Biochemist: How does a nanobody grip a site where exposed aromatic and aliphatic side chains sit beside charged loops? The target is a cyanobacterial protein with a tyrosine-specific phosphatase domain.

Target: MLDLIICGVPEVNDYIDNVDGIISIMNPAWRIYAPQSIDQKKEENRHNVLELEFDDVWAENVELGQELISKDILYEVLDFADNFRDKYGEDGTLLIHCHEGISRSSAIALTILTYLTDDVSEAIEIVNDVRPQAMPNIEVIRVADDILKLEGEFIHQVVNFFYF

Starting nanobody: QVQLAESGGGLVQAGGSLRLSCAASGRTISEMNVGWFRQAPGKERDFVAGILVQGDAIYYADSVKGRFTITRDNYKNTLYLQMDSLKPEDTAVYYCKGSWRDPETLLLVSVWGQGTLVTVSS

Computed backbone of the complex, before any changes:
């Protein structure tokens, strides 16, 4: 099984020298506040680093100037996950971070794990084990549910486990 | 100590309406994820509707969407479930649940009410 690390910006440097791939999530226009060590990893092999920019919001609270997660962003995530699995198999270590390592990074992790395993409950167990503080961004899960054709099952299980 | 007390259950004919209440004490209701669950005889406890702290996002189970309305009155510290167009399949014990993050551990803590029985006759 893929080894997963979910963390916030302050924790990235604790792990970055021991990971095979990185998904770095920042607010739009805030990339300059991401750990500079990610730039070094990108210079070494850009295919091992995915940089995403979207705000920690959902359709019901998004304000002018903020960016919701989109299907295009999630398709990039799934393409990255496929390539990562092809390159590192079951032995790869993937770091996924956002600002605090709670909402966006955990939702992206759940999406990748659900996509790769086709098992929502297994994805939930893994994320809860590696990041008990997770409170996954509901908009990410909603859009992922649609892309993965899960007919509401992904959103229902995630809300039930992480929010109730 | 956080407590939830449900009320408003009863016997109603199919097509009728009922309003459930869940009075919270020990914690401000707007600081919890709050929701309704139900358990029919011989079945597992199923999610019905909920309000999340994050942005007051509201979710409904597909089986009740359009018929049930969840609301929260922060002044009365009370959660409501308005149930319209009731069907015999809605017969269950309805439970209120409140959940929040412990500020020190960041882990989820939750509490259940004792439940209120709703019976929908054909």
């Amino acid at each position: 099984m893929l080894d997963l690390i979910i963390c916030g910006v302050p924790e990235v440097n604790d792990y970055i020298d021991n990971v095979d791939g990185i998904i770095s999530i920042m607010n739009p226009a805030w990339r300059i506040y991401a750990p500079q060590s990610i730039d070094q990893k990108k210079e070494e092999n850009r295919h091992n680093v995915l940089e995403l920019e979207f705000d920690d919001v959902w359709a019901e609270n998004v304000e002018l100037g903020q960016e919701l997660i989109s299907k295009d962003i999630l398709y990039e995530v799934l393409d990255f996950a496929d390539n990562f699995r092809d390159k590192y198999g079951e032995d790869g270590t993937l770091l996924i971070h956002c600002h605090e390592g709670i909402s966006r990074s955990s939702a992206i992790a759940l999406t990748i794990l659900t996509y790769l395993t086709d098992d929502v409950s297994e994805a939930i167990e893994i994320v809860n084990d590696v990041r008990p503080q997770a409170m996954p961004n509901i908009e990410v899960i909603r859009v992922a549910d649609d892309i993965l054709k899960l007919e509401g099952e992904f959103i229902h299980q995630v809300v039930n486990f992480f929010y109730f | 100590q956080v407590q939830l007390a449900e009320s408003g259950g009863g016997l109603v004919q199919a097509g009728g309406s009922l309003r459930l209440s869940c009075a919270a004490s020990g914690r401000t209701i707007s600081e919890m994820n709050v929701g309704w669950f139900r358990q029919a005889p011989g079945k597992e406890r199923d999610f019905v509707a909920g309000i999340l702290v994050q942005g007051d996002a509201i979710y409904y189970a597909d089986s009740v969407k359009g018929r049930f309305t969840i609301t929260r009155d922060n002044y009365k510290n009370t959660l409501y479930l308005q149930m319209d167009s009731l069907k015999p399949e809605d017969t269950a014990v309805y439970y209120c649940k409140g959940s929040w993050r412990d500020p020190e551990t960041l882990l989820l803590v939750s509490v259940w009410g004792q439940g209120t029985l709703v019976t929908v006759s054909s």

Structural biologist: It has to cover greasy surface without stranding polar groups. Every structure and outcome here is a computed estimate, not a measurement. Numbering runs sequentially along each chain, with no antibody scheme.

Biochemist: What does the swap L108D, in CDR3, do to binding?

Structural biologist: It is predicted to weaken it. The binder's L108 rests against F164, the target's last residue, while aspartate finds no steady partner. A charge is probably a poor substitute beside that ring. The binder's R101 also loses its hydrogen bond to the target's F162 backbone.

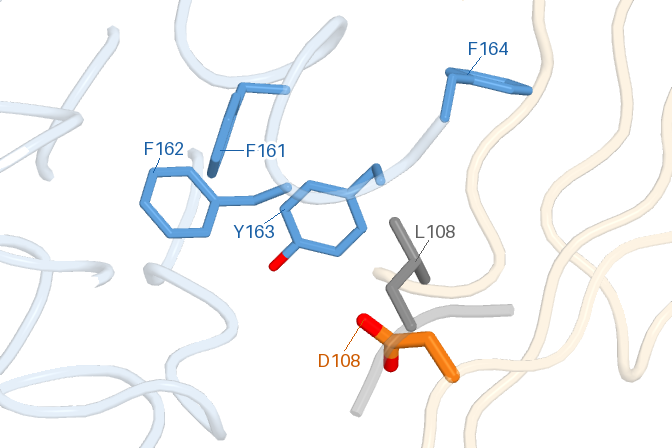
L108D beside target F162, Y163 and F164, with the old side chain gray, the new one orange and target residues blue. These views use one predicted model apiece and draw its polar contacts as dashes; some don't hold up in repeat predictions, and the text doesn't count them.

Biochemist: Would N33D, in CDR1, make a stronger or weaker candidate?

Structural biologist: Far weaker, the prediction suggests. The binder's N33 hydrogen-bonds to the target's Y163 backbone and lies against Y163 and F164. With aspartate, the model cannot place the binder reliably. The shape is similar, so losing the amide donor or burying a charge is the likely cause.

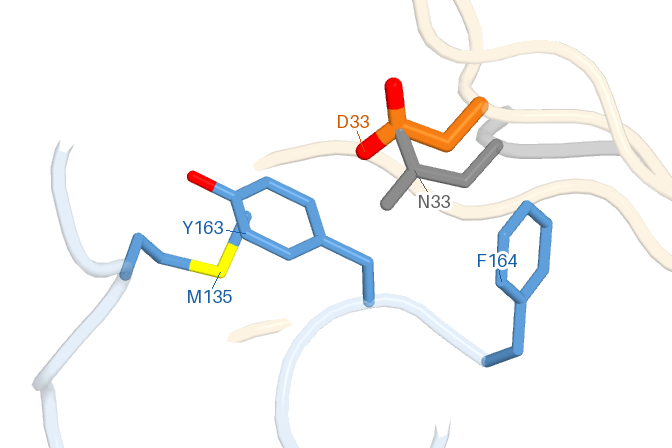
N33D with target M135, Y163 and F164.

Biochemist: Does L108N gain or lose affinity?

Structural biologist: It loses predicted affinity. Asparagine reaches the target's M135 and hydrogen-bonds to the F162 backbone, but gives up leucine's contact with F164. The binder's R101 loses backbone bonds too. New polar contacts apparently don't repay those losses.

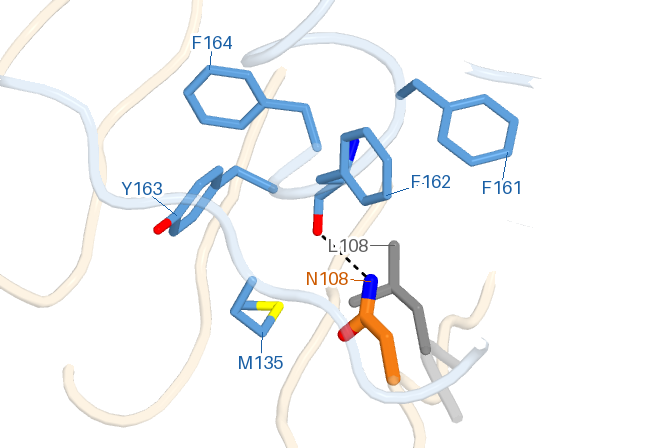
L108N with target M135, F162 and F164.

Biochemist: Would ordering S99A give me a better binder?

Structural biologist: Yes, by prediction, so it becomes the reference, the design we build on and compare against. Serine in CDR3 sits against the target's F164, whereas alanine only grazes Y163 and F164. The contacts don't explain the gain, though removing a hydroxyl near those rings may help.

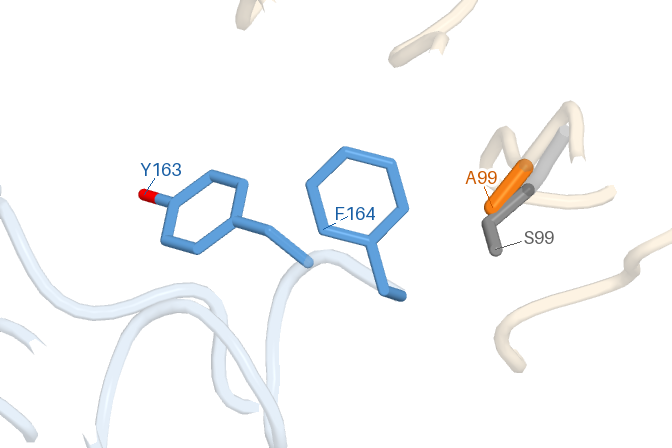
S99A with target Y163 and F164.

Biochemist: Is binding lost with Q54R, in CDR2?

Structural biologist: No, predicted binding is about the same, and the reference stays. Arginine keeps glutamine's contact with the target's W58, reaches M135 and forms a salt bridge with D56. The binder's Y59 meanwhile leaves the target's V159, which may offset that.

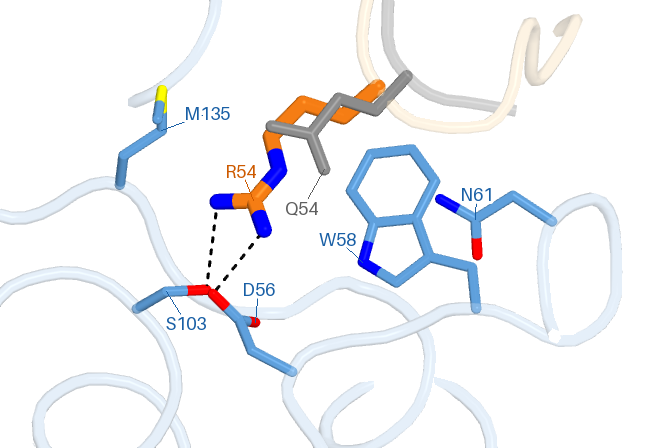
Q54R with target D56, W58 and M135.

Biochemist: Say we engineer in G55R, A99P and L106V. Gain, loss or no real change?

Structural biologist: A large predicted loss. In the reference, G55 skims the target's W58 and E60, A99 skims Y163 and F164, and L106 lies on Q133. The variant has no trustworthy docked arrangement. Arginine might crowd the site or proline distort CDR3, but we can't assign blame.

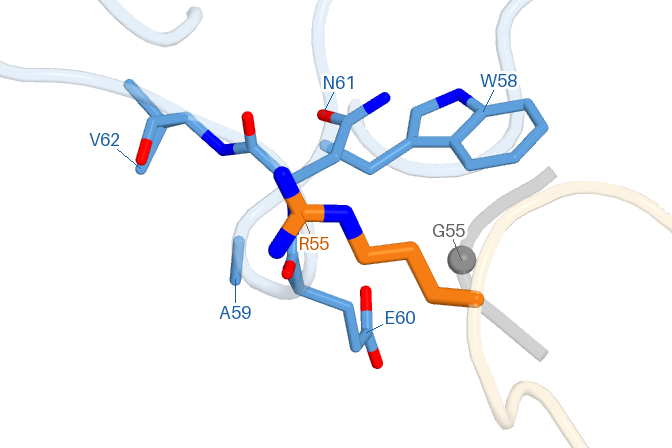
G55R, laid onto the earlier design's pose, with target W58, E60 and N61.

Biochemist: What follows from V53A with R101K?

Structural biologist: Stronger computed binding, and both swaps join the reference. Position 53 has no stable target contact either way. Lysine keeps arginine's contact with the target's M135 but drops its hydrogen bonds to the A134 and F162 backbones. Those bonds look dispensable, but the gain itself is unexplained.

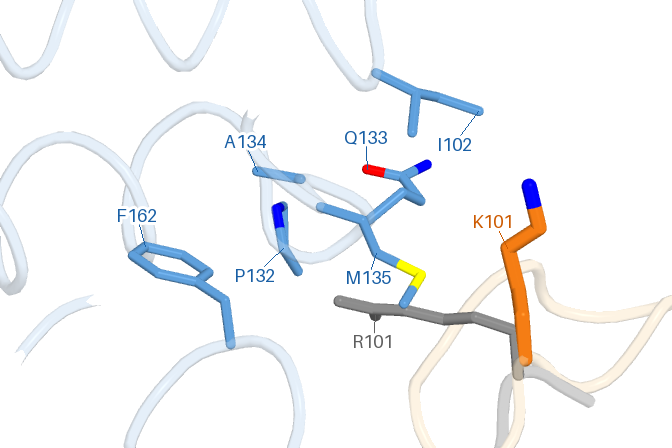
R101K with target A134, M135 and F162.

Biochemist: Is L106G a stronger or weaker candidate?

Structural biologist: Weaker, in the model. The CDR3 leucine leans on the target's Q133, and glycine has no side chain to replace it. That lost packing, or a looser loop, could be the cost in this background.

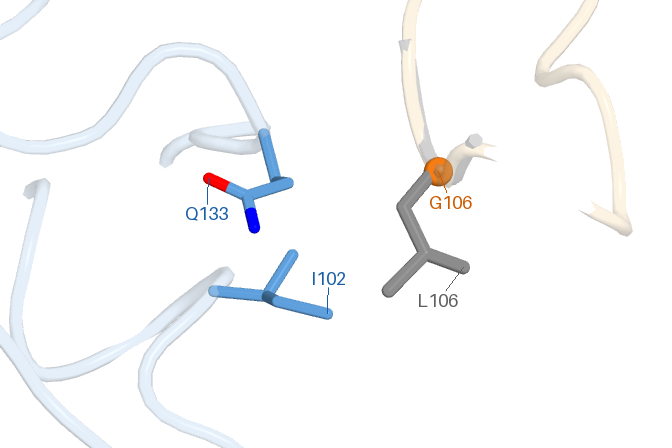
L106G with target I102 and Q133.

Biochemist: Do Q54R, G55D and A57S together gain or lose affinity?

Structural biologist: They gain predicted affinity, and this variant becomes the reference. R54 stays on the target's W58 and adds both a salt bridge and a backbone hydrogen bond with D56. D55 settles against W58, which glycine only brushed, while S57 remains marginal. The binder's Y59 loses its bond to the target's R142. Arginine suits that acidic loop, but Q54R alone was neutral earlier, so the credit belongs to the set.

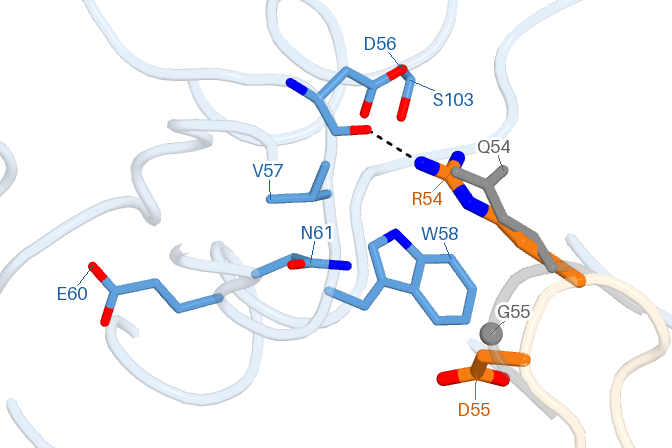
Q54R and G55D with target D56, W58 and E60.

Biochemist: Would ordering D55I get me a better binder?

Structural biologist: No, a worse one is expected. Isoleucine contacts the target's W58 just as aspartate does, but the neighbouring R54 loses its hydrogen bond to the D56 backbone. A bulky, branched side chain may push this part of CDR2 out of position.

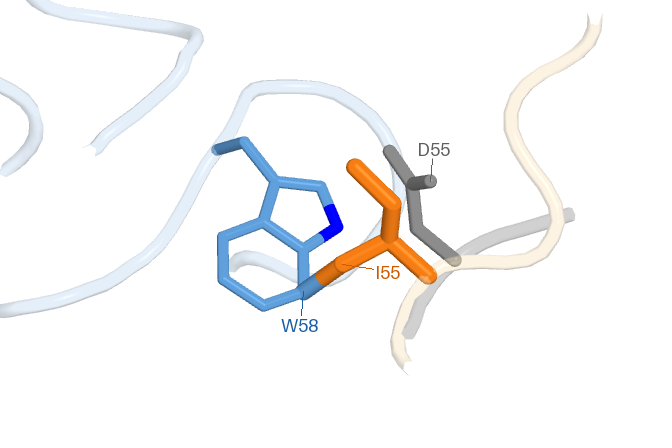
D55I with target W58.

Biochemist: Is binding lost with L108F?

Structural biologist: Yes, predicted binding falls sharply. The binder's leucine now touches the target's M135, Y163 and F164. Phenylalanine keeps the first two but loses F164. Being hydrophobic is apparently not enough, and the ring may be the wrong shape for this space.

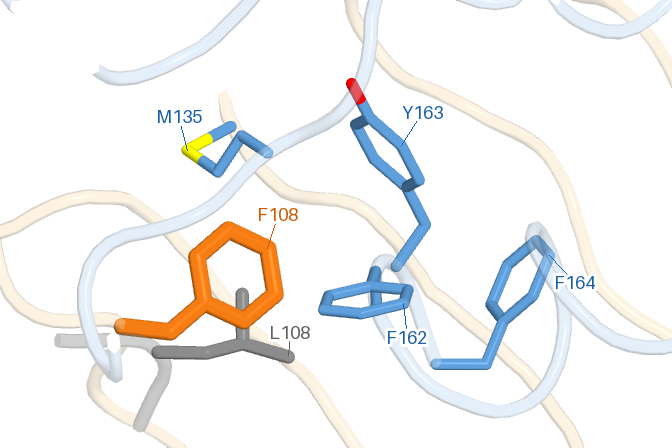
L108F with target M135, Y163 and F164.

Biochemist: Suppose we combine T28A, E31D and L106G. Gain, loss or no change?

Structural biologist: A large modelled loss. Neither CDR1 position holds the target before or after, and glycine at 106 keeps just a trace of leucine's contact with the target's Q133. That echoes L106G alone, but the contacts don't account for so steep a drop.

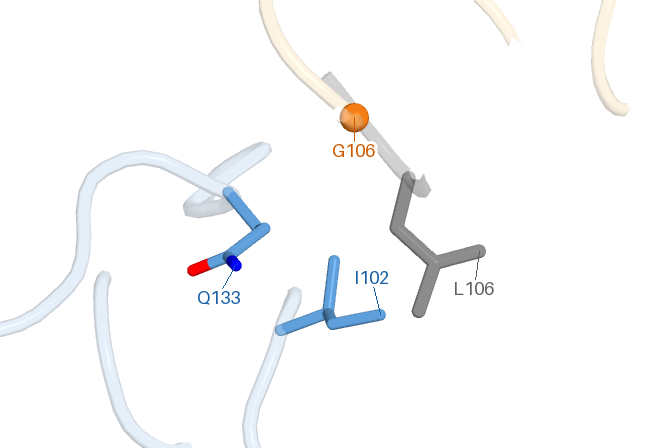
L106G with target I102 and Q133.

Biochemist: What happens to binding with T28A, K101P and L106G?

Structural biologist: It is predicted to strengthen, and all three enter the reference. Position 28 stays clear of the target, proline gives up lysine's faint touch on the target's I102, and G106 again hardly meets Q133. No new contact explains it. This variant differs from the previous one in having P101 and keeping E31. Proline might stiffen a loop that glycine loosens, but its effect isn't isolated.

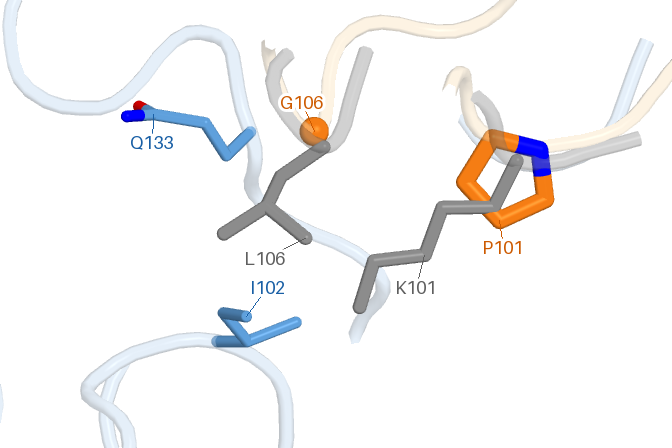
L106G and K101P with target I102 and Q133.

Biochemist: Would L52I, R54Y and L108I make a stronger or weaker candidate?

Structural biologist: Much weaker, by prediction. I52 keeps the target's Y163 and F164 but loses W58. Y54 stays on W58 but forfeits both links to D56. I108 leaves Y163 and F164, merely skirting M135 and F162. Any of these losses could matter, and isoleucine's earlier branch point may spoil leucine's fit.

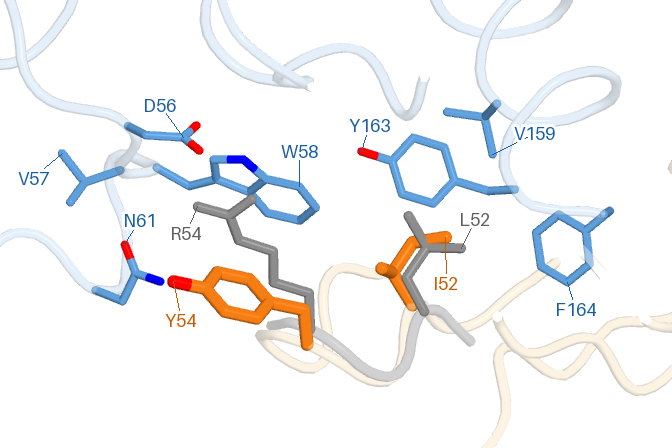
L52I and R54Y with target D56, W58, Y163 and F164.

Biochemist: Does R54N with Y59F gain or lose affinity?

Structural biologist: It loses computed affinity. Short, neutral asparagine drops both links to the target's D56 and only brushes W58 and Y163. F59 lies on the target's I155 and V159 as tyrosine does. That makes position 54 the likelier cause, though the swaps aren't separated.

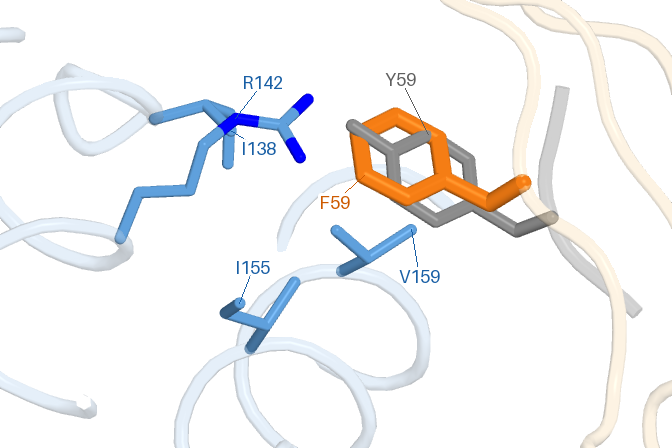
Y59F with target I138, R142, I155 and V159.

Biochemist: Would ordering R54Q with L108K improve on the reference?

Structural biologist: No, it is predicted to be worse. Glutamine keeps the target's W58 but releases D56. Lysine touches F164 and hydrogen-bonds to the F161 and F164 backbones, yet loses leucine's packing on M135 and Y163. The binder's D55 also ends up near the target's E60, where like charges may repel.

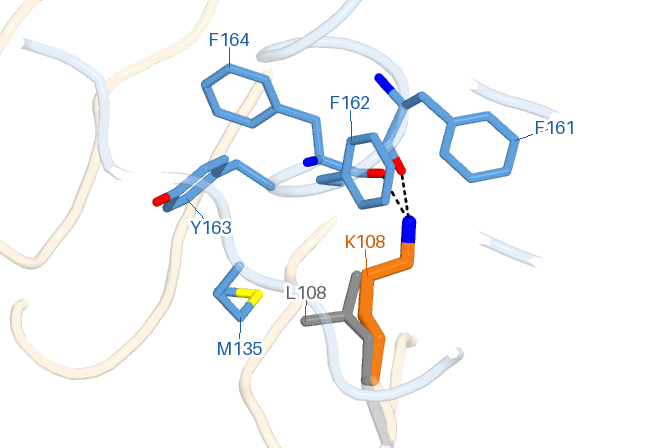
L108K with target M135, F161, Y163 and F164.

Biochemist: Is binding lost with D55A?

Structural biologist: No, predicted binding improves, and the swap is kept. Alanine retains the contact with the target's W58 and adds N61. The binder's S57 now rests on W58 and hydrogen-bonds to E60, and Y59 regains its bond to R142. A small, neutral side chain plausibly lets CDR2 settle against this acidic loop, without aspartate's charge or isoleucine's bulk.

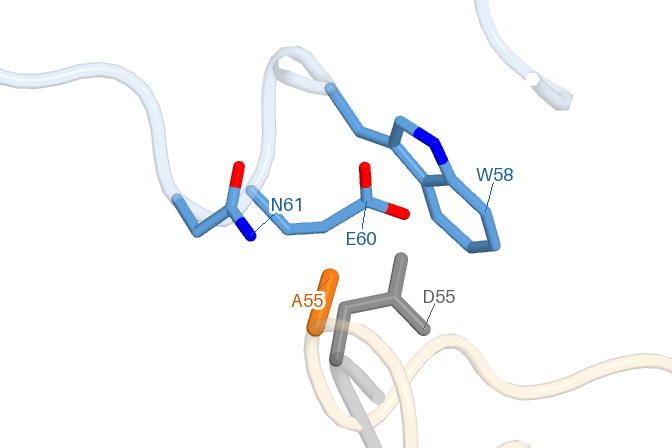
D55A with target W58, E60 and N61.

Biochemist: Which design comes out best overall?

Structural biologist: That last variant, which is predicted to bind far better than the start, with a confidently modelled interface. It carries T28A, V53A, Q54R, G55A, A57S, S99A, R101P and L106G.

Final nanobody: QVQLAESGGGLVQAGGSLRLSCAASGRAISEMNVGWFRQAPGKERDFVAGILARADSIYYADSVKGRFTITRDNYKNTLYLQMDSLKPEDTAVYYCKGAWPDPETGLLVSVWGQGTLVTVSS

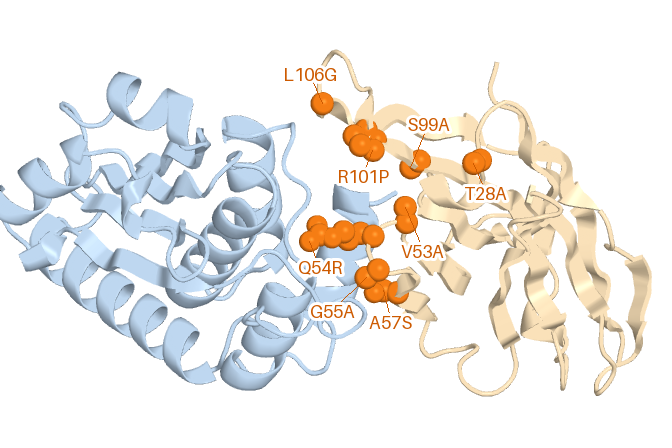
The whole final complex, with the target pale blue, the binder pale orange and side chains that differ from the start as orange spheres.

Biochemist: So what does this target want from a binder?

Structural biologist: The predictions favor enclosing its terminal Y163 and F164. The binder's F37, F47, L52 and L108 supply the hydrophobic surface, while N33 and K97 hydrogen-bond to the backbone there. Position 33 prefers its neutral amide to an acid, and every variant replacing leucine at 108 fares worse.

Along the target's D56, W58 and E60, they favor a long, positive arginine at binder position 54, a small, neutral alanine at 55 and a serine hydroxyl at 57. The binder's Y59 covers the target's I138, I155 and V159 and bonds to R142. In CDR3, alanine suits 99, and P101 and L107 end up against the target's M135 and Q133 respectively, although proline at 101 and glycine at 106 are supported only in combination.

The predictions argue against acids beside the terminal rings, bulk at 55, and trading well-fitted packing for extra hydrogen bonds.